The target is peptidoglycan-associated protein: MGETKIPSETIGTAAGIGETISEGRTSDPMHPIYFDFDRFNIRDDMKPVMEDNALFLLNYPEFRIEIQGNCDERGTNEYNLALGERRAKAAKAYLVNLGVNPDRIDTVSFGEERPLAPEHNEEAWAKNRRDDFVIIK

The starting binder is a nanobody, numbered sequentially along its chain: QVQLQESGGGLVQPGGSLRLSCAASGFIDNNTIMRWYRQAPGEEREFVAFILVVGGHTNYADSVKGRFTISRDNGKNTLYLQMNSLKPEDTAVYFCVARRRGGTNSWGQGTQVTVSS

The predicted pose of the binder on its target:
């Protein structure tokens, strides 16, 4: 899957669940998922990632998460805010279907406003079309 | 790596029942998801059902919901598929599949189910 190094924000704290970043802005040991342009469905190649995220949550019932929907820059801010929300909600629905209690999952959209990669090309846009999974106590 | 061996397939008349078994050897734990897939001749593999070892949550394809039941025997590392009210369109090779979090799928060899008069 994504073997390319992806920029991440480092928390800079001692290792622990939710204290470091695995990829993008996603809390270790969860993993982000990526979307095709203008889509919010979970890609087939991302379904194993969603299964892993669900298995983590089921094995550690004390954690809650926020799913953060993100888009590349193409389109209006308003359109992308709505698209990011759909992406976050699609991921939540998928986790609930795998047995995760919905009360443990918040969703938010950042639309296009928090790009991980700022360049104006397909490589950057592909990294920005994502959901991050952030552990919140 | 987990090794999987299916059994219990066969020929059955429409409306009949079969119970498939999948014996797993190797490590199965709360990070494991177990599935049944099926494949009819000339078709792509089709999801049938899954069970999460942690919590025992199950889910089914719409085409089999209410007729098929997935279950596990925790003590024997055995996955089951109880198939009731079988129809000719259920004819396929049935595969047992297991995957641990972070790992890849392990597939059984498959067992043939034929529903015919």
């Amino acid at each position: 899957m994504g073997e390319t190094k992806i920029p991440s924000e480092t928390i800079g704290t001692a290792a622990g669940i939710g204290e470091t970043i695995s990829e993008g802005r996603t809390s270790d040991p969860m993993h982000p998922i990526y979307f095709d342009f203008d889509r919010f469905n979970i890609r087939d190649d991302m379904k194993p990632v969603m299964e892993d995220n669900a298995l983590f949550l089921l094995n550690y019932p004390e954690f809650r998460i926020e799913i953060q929907g993100n888009c590349d820059e193409r389109g209006t801010n308003e359109y992308n805010l709505a698209l990011g929300e759909r992406r976050a909600k699609a991921a939540k629905a998928y986790l609930v279907n795998l047995g995760v209690n919905p009360d443990r999952i918040d969703t938010v959209s950042f639309g296009e406003e928090r790009p991980l990669a700022p360049e104006h090309n397909e490589e950057a846009w592909a990294k920005n079309r994502r959901d991050d999974f952030v552990i919140i106590k | 790596q987990v090794q999987l061996q299916e059994s219990g397939g066969g020929l059955v008349q429409p409306g009949g029942s079969l119970r498939l078994s999948c014996a797993a050897s190797g490590f199965i734990d709360n990070n494991t998801i177990m599935r049944w897939y099926r494949q009819a001749p000339g078709e792509e593999r089709e999801f049938v059902a899954f069970i999460l070892v942690v919590g025992g949550h199950t889910n089914y394809a719409d085409s089999v919901k209410g007729r098929f039941t997935i279950s596990r025997d925790n003590g024997k590392n055995t996955l089951y598929l109880q198939m009731n009210s079988l129809k000719p369109e259920d004819t396929a090779v049935y595969f047992c599949v297991a995957r641990r979090r972070g790992g890849t799928n392990s597939w059984g060899q498959g067992t043939q189910v034929t529903v015919s008069s």

All structures and outcomes here are computational, with a prediction rather than an assay deciding each verdict.

In the first round, the model output for Asn31Ile + Phe50Tyr + Arg99Lys is severely impaired binding relative to the starting design, which remains the reference. Originally, binder Asn31 hydrogen-bonds to target Asn59, Phe50 rests on target Leu98, and Arg99 forms salt bridges with target Glu51 and Asp52 while contacting Pro48. The variant cannot be placed reliably, so the loss is not traceable to any one mutation.

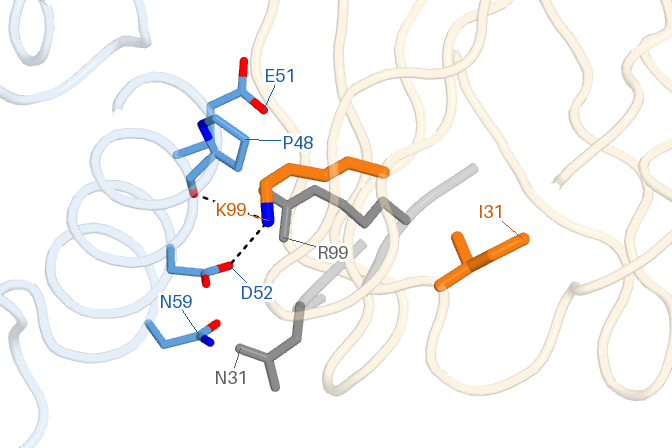
Arg99Lys and Asn31Ile near target Pro48, Glu51, Asp52 and Asn59, with old side chains gray, new ones orange and target residues blue. In every panel, a dashed line is a polar contact in that particular model; the text goes by what most predictions agree on, which may be fewer bonds.

Given Asn30Asp + Asn31Leu + Arg101Ile, the variant is expected to fall far short of the reference in binding. Both CDR1 asparagines normally hydrogen-bond to target Asn59, and Arg101 in CDR3 lies against target Asp52, Leu55 and Phe56. No dependable complex emerges, perhaps because two hydrogen-bonding side chains become hydrocarbon at once.

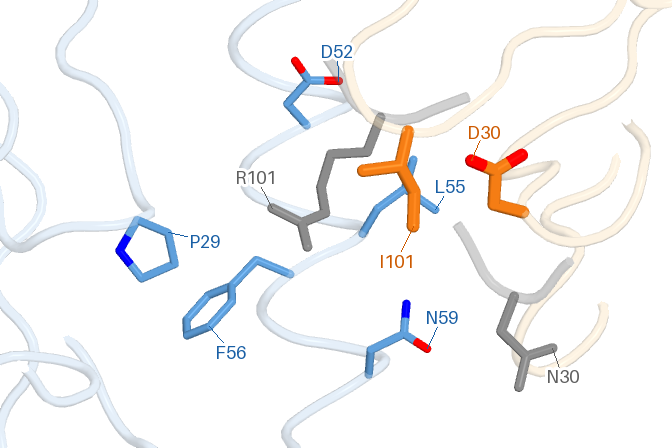
Arg101Ile and Asn30Asp, overlaid on the earlier pose, with target Asp52, Leu55, Phe56 and Asn59.

Val54Leu is expected to weaken binding sharply. Binder Val54 in CDR2 sits against target Leu58, whereas the leucine variant has no well-defined binding mode. Leucine is also hydrophobic but one carbon larger, which suggests that room here is limited.

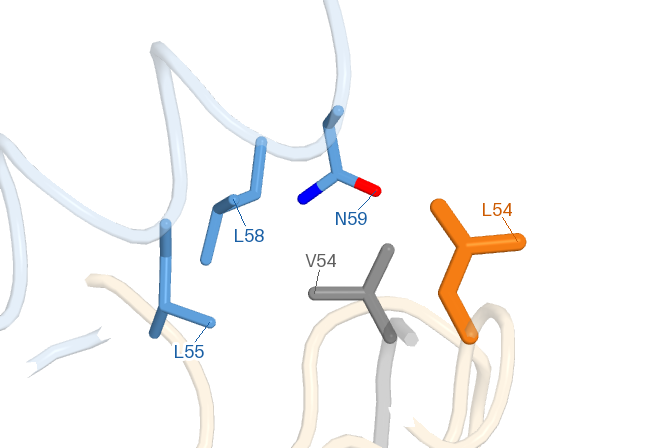
Val54Leu beside target Leu55, Leu58 and Asn59.

The next round concerns Gly55Asn, which is predicted to help binding and joins the reference. The CDR2 glycine has no persistent target contact, while asparagine grazes target Leu58, Leu98 and Gly99. It may fill a little space at the interface edge, though such light contacts hardly explain the gain.

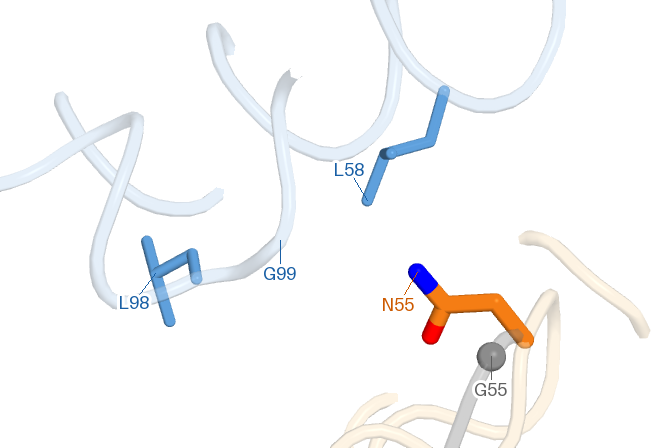
Gly55Asn beside target Leu58, Leu98 and Gly99.

It seems from the prediction that the Arg101Asp variant binds much less strongly than the reference. Binder Arg101 spans target Asp52, Leu55 and Phe56, but the short aspartate reaches only Asp52. The likely cost is lost hydrophobic contact, compounded by a negative charge next to an acidic target residue.

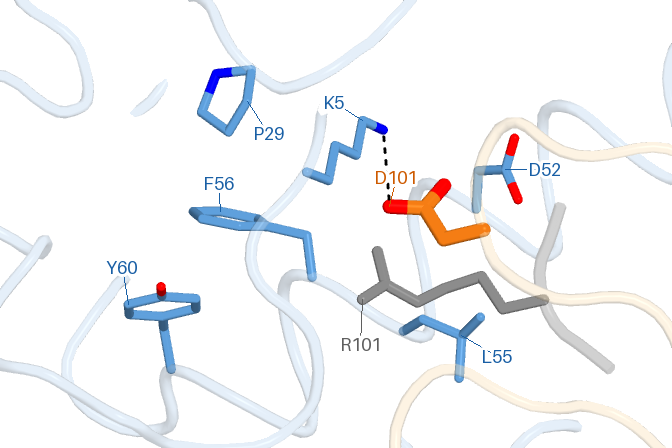
Arg101Asp with target Asp52, Leu55 and Phe56.

Taken as a set, Val54Phe + Asn55Phe + Arg101Ile appears to strongly disfavor binding in the model. In the reference, binder Val54 and, faintly, Asn55 touch target Leu58, while Arg101 covers target Asp52, Leu55 and Phe56. The variant's placement is uncertain. Two adjacent rings could crowd CDR2, but their effect is inseparable from that of removing the arginine.

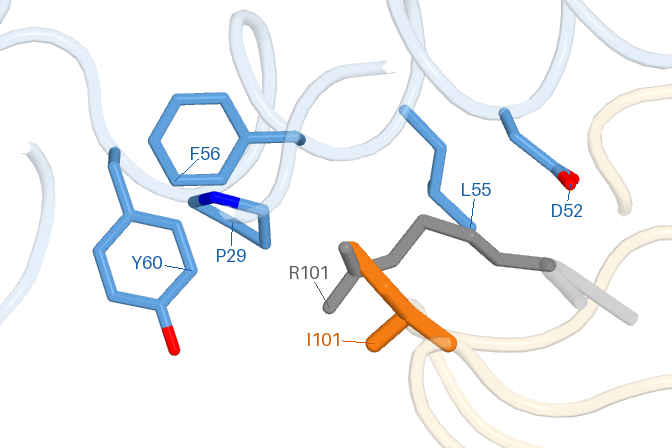
Arg101Ile with target Asp52, Leu55, Phe56 and Tyr60.

The model output for Leu52Arg is greatly impaired binding. Binder Leu52 in CDR2 makes a hydrophobic contact with target Leu98, and with arginine no credible docked arrangement is found. Burying a charge against this nonpolar surface is probably costly.

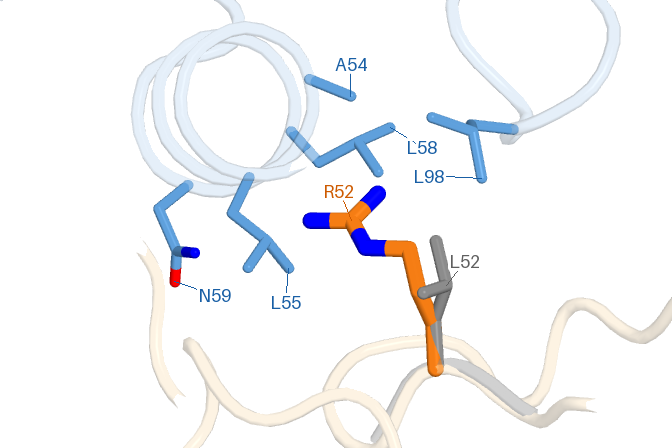
Leu52Arg, overlaid on the earlier pose, with target Ala54, Leu55, Leu58 and Leu98.

Given Asn30Tyr + Ile33Met + Val54Thr, binding is expected to fall well below that of the reference. Beforehand, the backbone of binder Asn30 hydrogen-bonds to target Asn59, Ile33 leans on target Glu51, and Val54 meets target Leu58. The new contacts cannot be assigned with confidence. Extra bulk in CDR1 and a hydroxyl beside the target leucine are both possible causes.

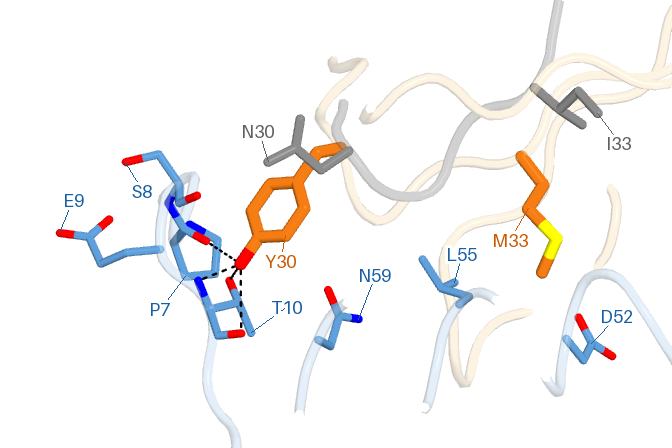
Asn30Tyr and Ile33Met with target Pro7 to Thr10, Asp52, Leu55 and Asn59.

Arg35Lys is expected to improve binding, and it is carried forward alongside Gly55Asn. Both side chains at this CDR1 position form a salt bridge with target Glu51, so the contacts do not explain the difference. The smaller charged group of lysine may simply fit more easily.

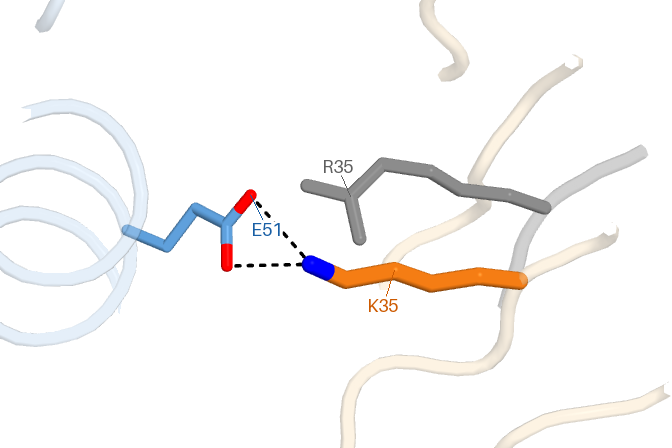
Arg35Lys opposite target Glu51.

The following round tests Asn30Gln, which leaves predicted binding about the same and is not adopted. Either binder residue hydrogen-bonds to target Asn59 through its backbone, so lengthening the side chain by one carbon plausibly matters little.

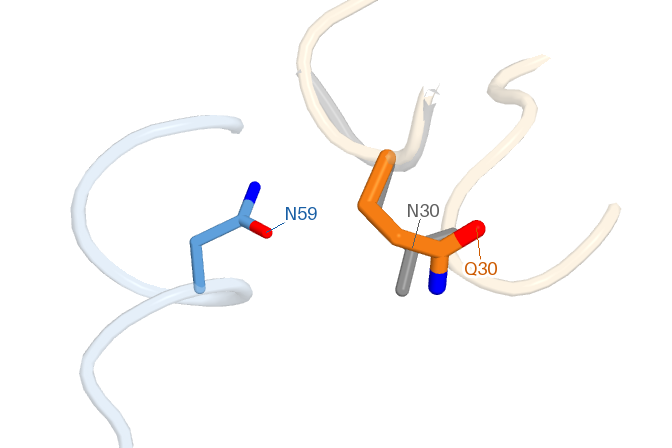
Asn30Gln beside target Asn59.

The Leu52Met + Val54Pro + Gly103Arg variant seems, as modelled, to bind more strongly than the reference, and it takes over that role. Where binder Leu52 touches only target Leu98, Met52 also reaches target Ala54, Leu55 and Leu58. Pro54 keeps the contact with target Leu58 and adds Leu55, while binder position 103 has no stable contact before or after. Nearby, binder Asn55 settles against target Leu58, and binder His57 gains a hydrogen bond to the backbone of target Gly99. Fuller coverage of the hydrophobic patch is a reasonable explanation, although no single mutation can be credited.

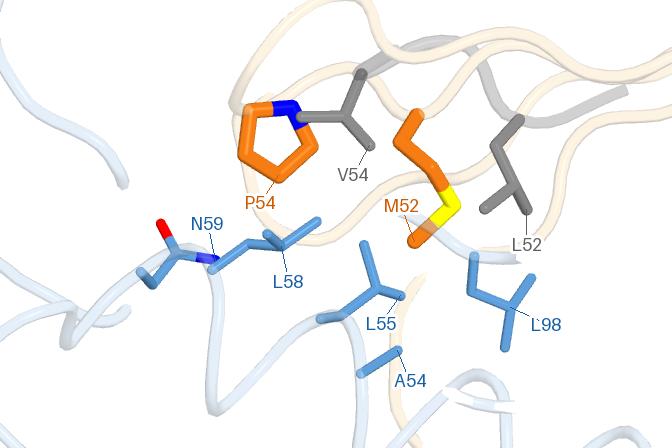
Leu52Met and Val54Pro with target Ala54, Leu55, Leu58 and Leu98.

Taken together, Asp29Asn + Arg101Leu + Gly102Pro appears to disfavor computed binding. Binder position 29 makes no lasting contact either way. Leu101 retains target Asp52 and Leu55 but loses Phe56, and Pro102, which lacks a backbone NH, gives up the hydrogen bond to target Asp52. Binder Met52 also loses target Ala54. New contacts, including a salt bridge from binder Arg103 to target Asp52, apparently do not compensate.

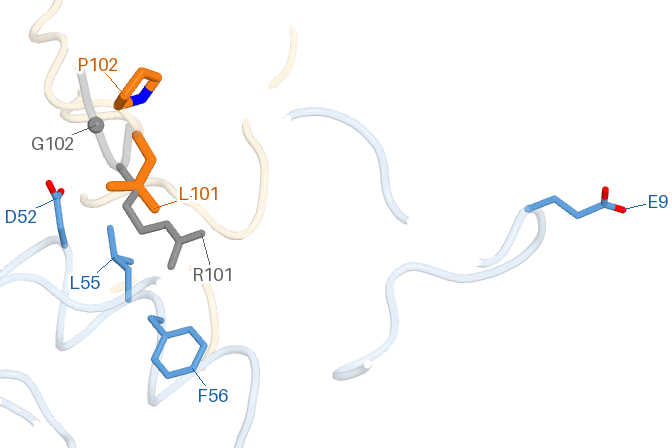
Arg101Leu and Gly102Pro with target Asp52, Leu55 and Phe56.

For Lys35Tyr, the model output is impaired binding. The salt bridge to target Glu51 becomes a hydrogen bond from a neutral side chain, suggesting that the charge shared by lysine and arginine matters. Binder Ile33 gains contact with target Leu55, but Met52 loses target Ala54 and His57 loses its bond to target Gly99.

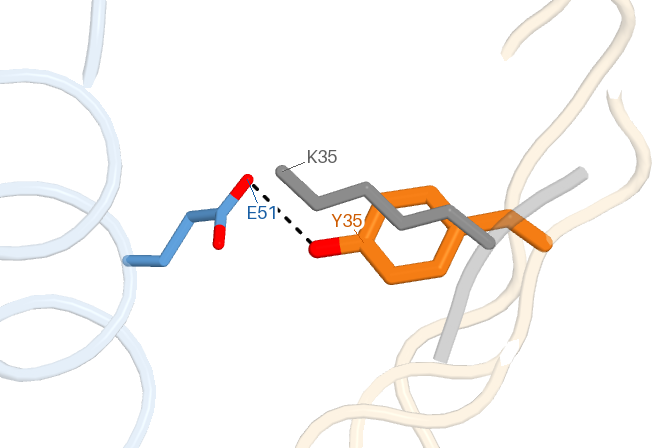
Lys35Tyr opposite target Glu51.

Given Gly102Asn, the variant is expected to roughly equal the reference in binding, and glycine stays. Asparagine preserves the binder's backbone hydrogen bond to target Asp52 and adds a hydrogen bond to target His31. The new bond may only repay the cost of displacing water from the two polar groups.

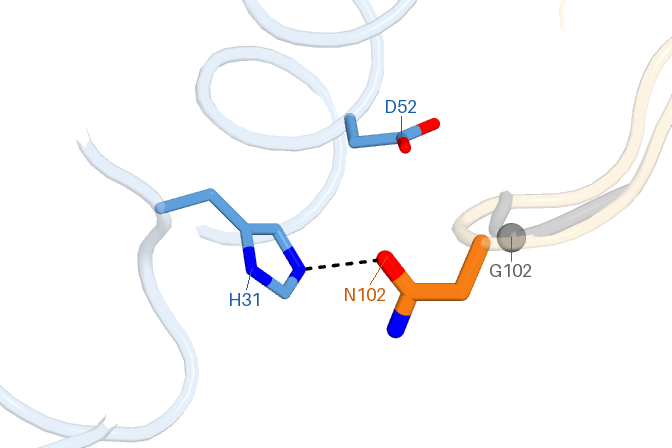
Gly102Asn with target His31 and Asp52.

Phe50Trp + Asn55His + Arg100Asp is expected to weaken binding substantially. In the reference, binder Phe50 and Asn55 contact target Leu98 and Leu58, respectively, and Arg100 has no consistent target partner. The variant yields no trustworthy geometry. Larger rings might crowd CDR2, or the added acid might be repelled by target Glu51 and Asp52.

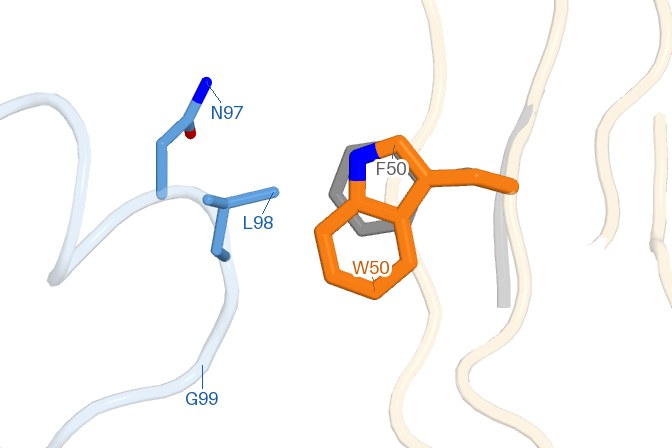
Phe50Trp beside target Asn97, Leu98 and Gly99.

Another round examines Gly102Tyr, which makes no appreciable difference to predicted binding and is not kept. The backbone bond to target Asp52 persists, while tyrosine lies against target His31 and Asp52 and hydrogen-bonds to the backbone of target Pro29. Binder Met52 loses target Ala54. As with asparagine, added contacts bring no net benefit, suggesting that this position works mainly through its backbone.

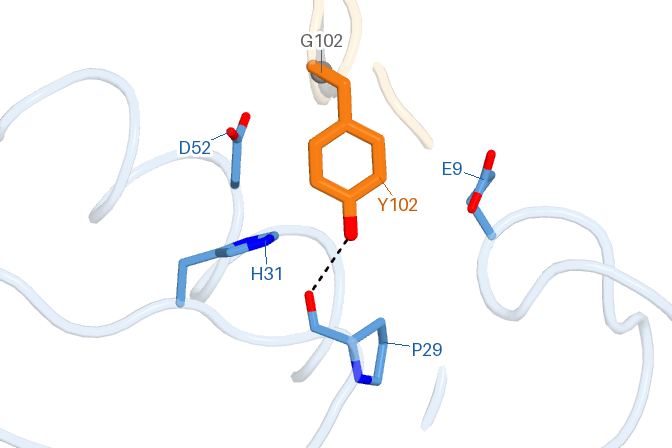
Gly102Tyr with target Pro29, His31 and Asp52.

It seems that the Met52Ile variant binds less strongly than the reference in the model. Isoleucine keeps target Leu98 but loses Ala54, Leu55 and Leu58, and the bond from binder His57 to target Gly99 disappears. The original leucine has similarly narrow contacts, so the flexible, unbranched chain of methionine probably reaches further across this patch.

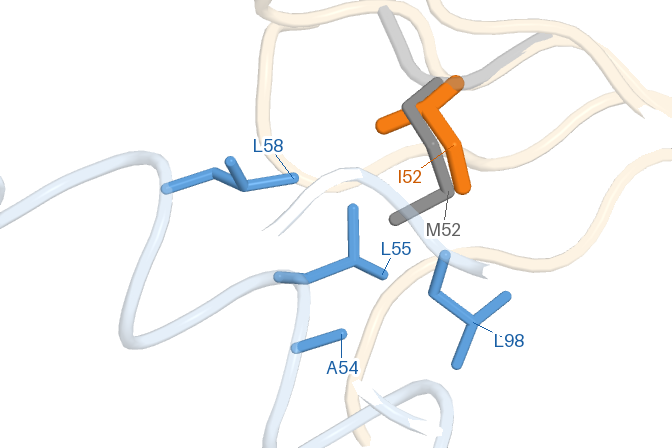
Met52Ile with target Ala54, Leu55, Leu58 and Leu98.

Taken on its own, Arg99Phe appears to heavily disfavor modelled binding. Binder Arg99 in CDR3 forms salt bridges with target Glu51 and Asp52 and hydrogen-bonds to the backbone of target Pro48. Phenylalanine nestles against target Pro48, Glu51 and Leu55 but makes none of those polar bonds. Hydrophobic contact is apparently a poor substitute for charge pairing here.

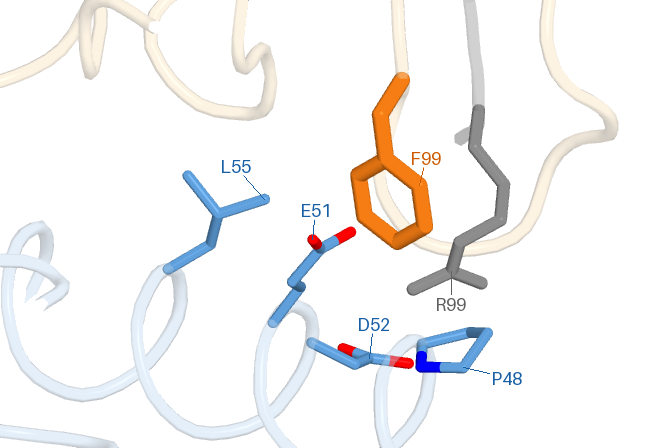
Arg99Phe with target Pro48, Glu51, Asp52 and Leu55.

The best design carries Arg35Lys + Leu52Met + Val54Pro + Gly55Asn + Gly103Arg, has a confidently modelled interface, and is predicted to bind far better than the start: QVQLQESGGGLVQPGGSLRLSCAASGFIDNNTIMKWYRQAPGEEREFVAFIMVPNGHTNYADSVKGRFTISRDNGKNTLYLQMNSLKPEDTAVYFCVARRRGRTNSWGQGTQVTVSS

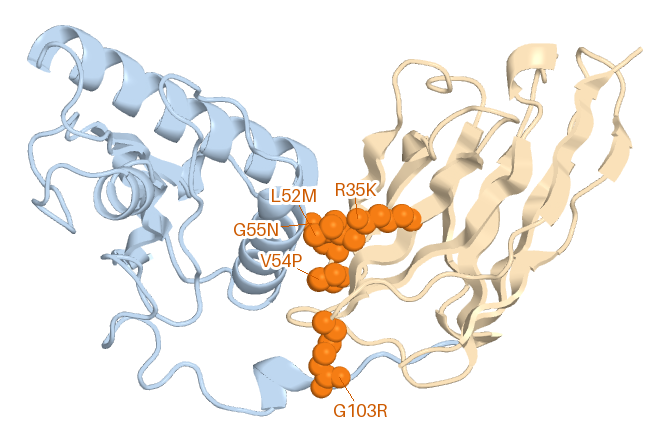
The final complex, with the target pale blue, the binder pale orange and side chains that differ from the start as orange spheres.

The predictions favor a binder that matches two neighboring patches on a largely helical site. The acidic patch, target Glu51 and Asp52, calls for positive charge, with lysine at binder position 35 and arginine at 99 and 101, the last also covering target Leu55 and Phe56. The hydrophobic patch, target Ala54, Leu55, Leu58 and Leu98, is best served by binder Phe50, a flexible methionine at 52, a compact nonpolar residue such as proline at 54, and asparagine rather than glycine at 55. Around these, the favored design keeps hydrogen bonds from binder Asn30 and Asn31 to target Asn59, from binder His57 and Asn59 to the target backbone around Asn97, and from the backbone of binder position 102 to target Asp52.

On the binder, the predictions argue against removing the positive charge at 35, 99 or 101, placing arginine or isoleucine at 52, and enlarging residue 54. Proline at 102 is also suspect, although it is tested only in combination. Extra contacts alone do not ensure better predicted binding, particularly when they come at the expense of a salt bridge.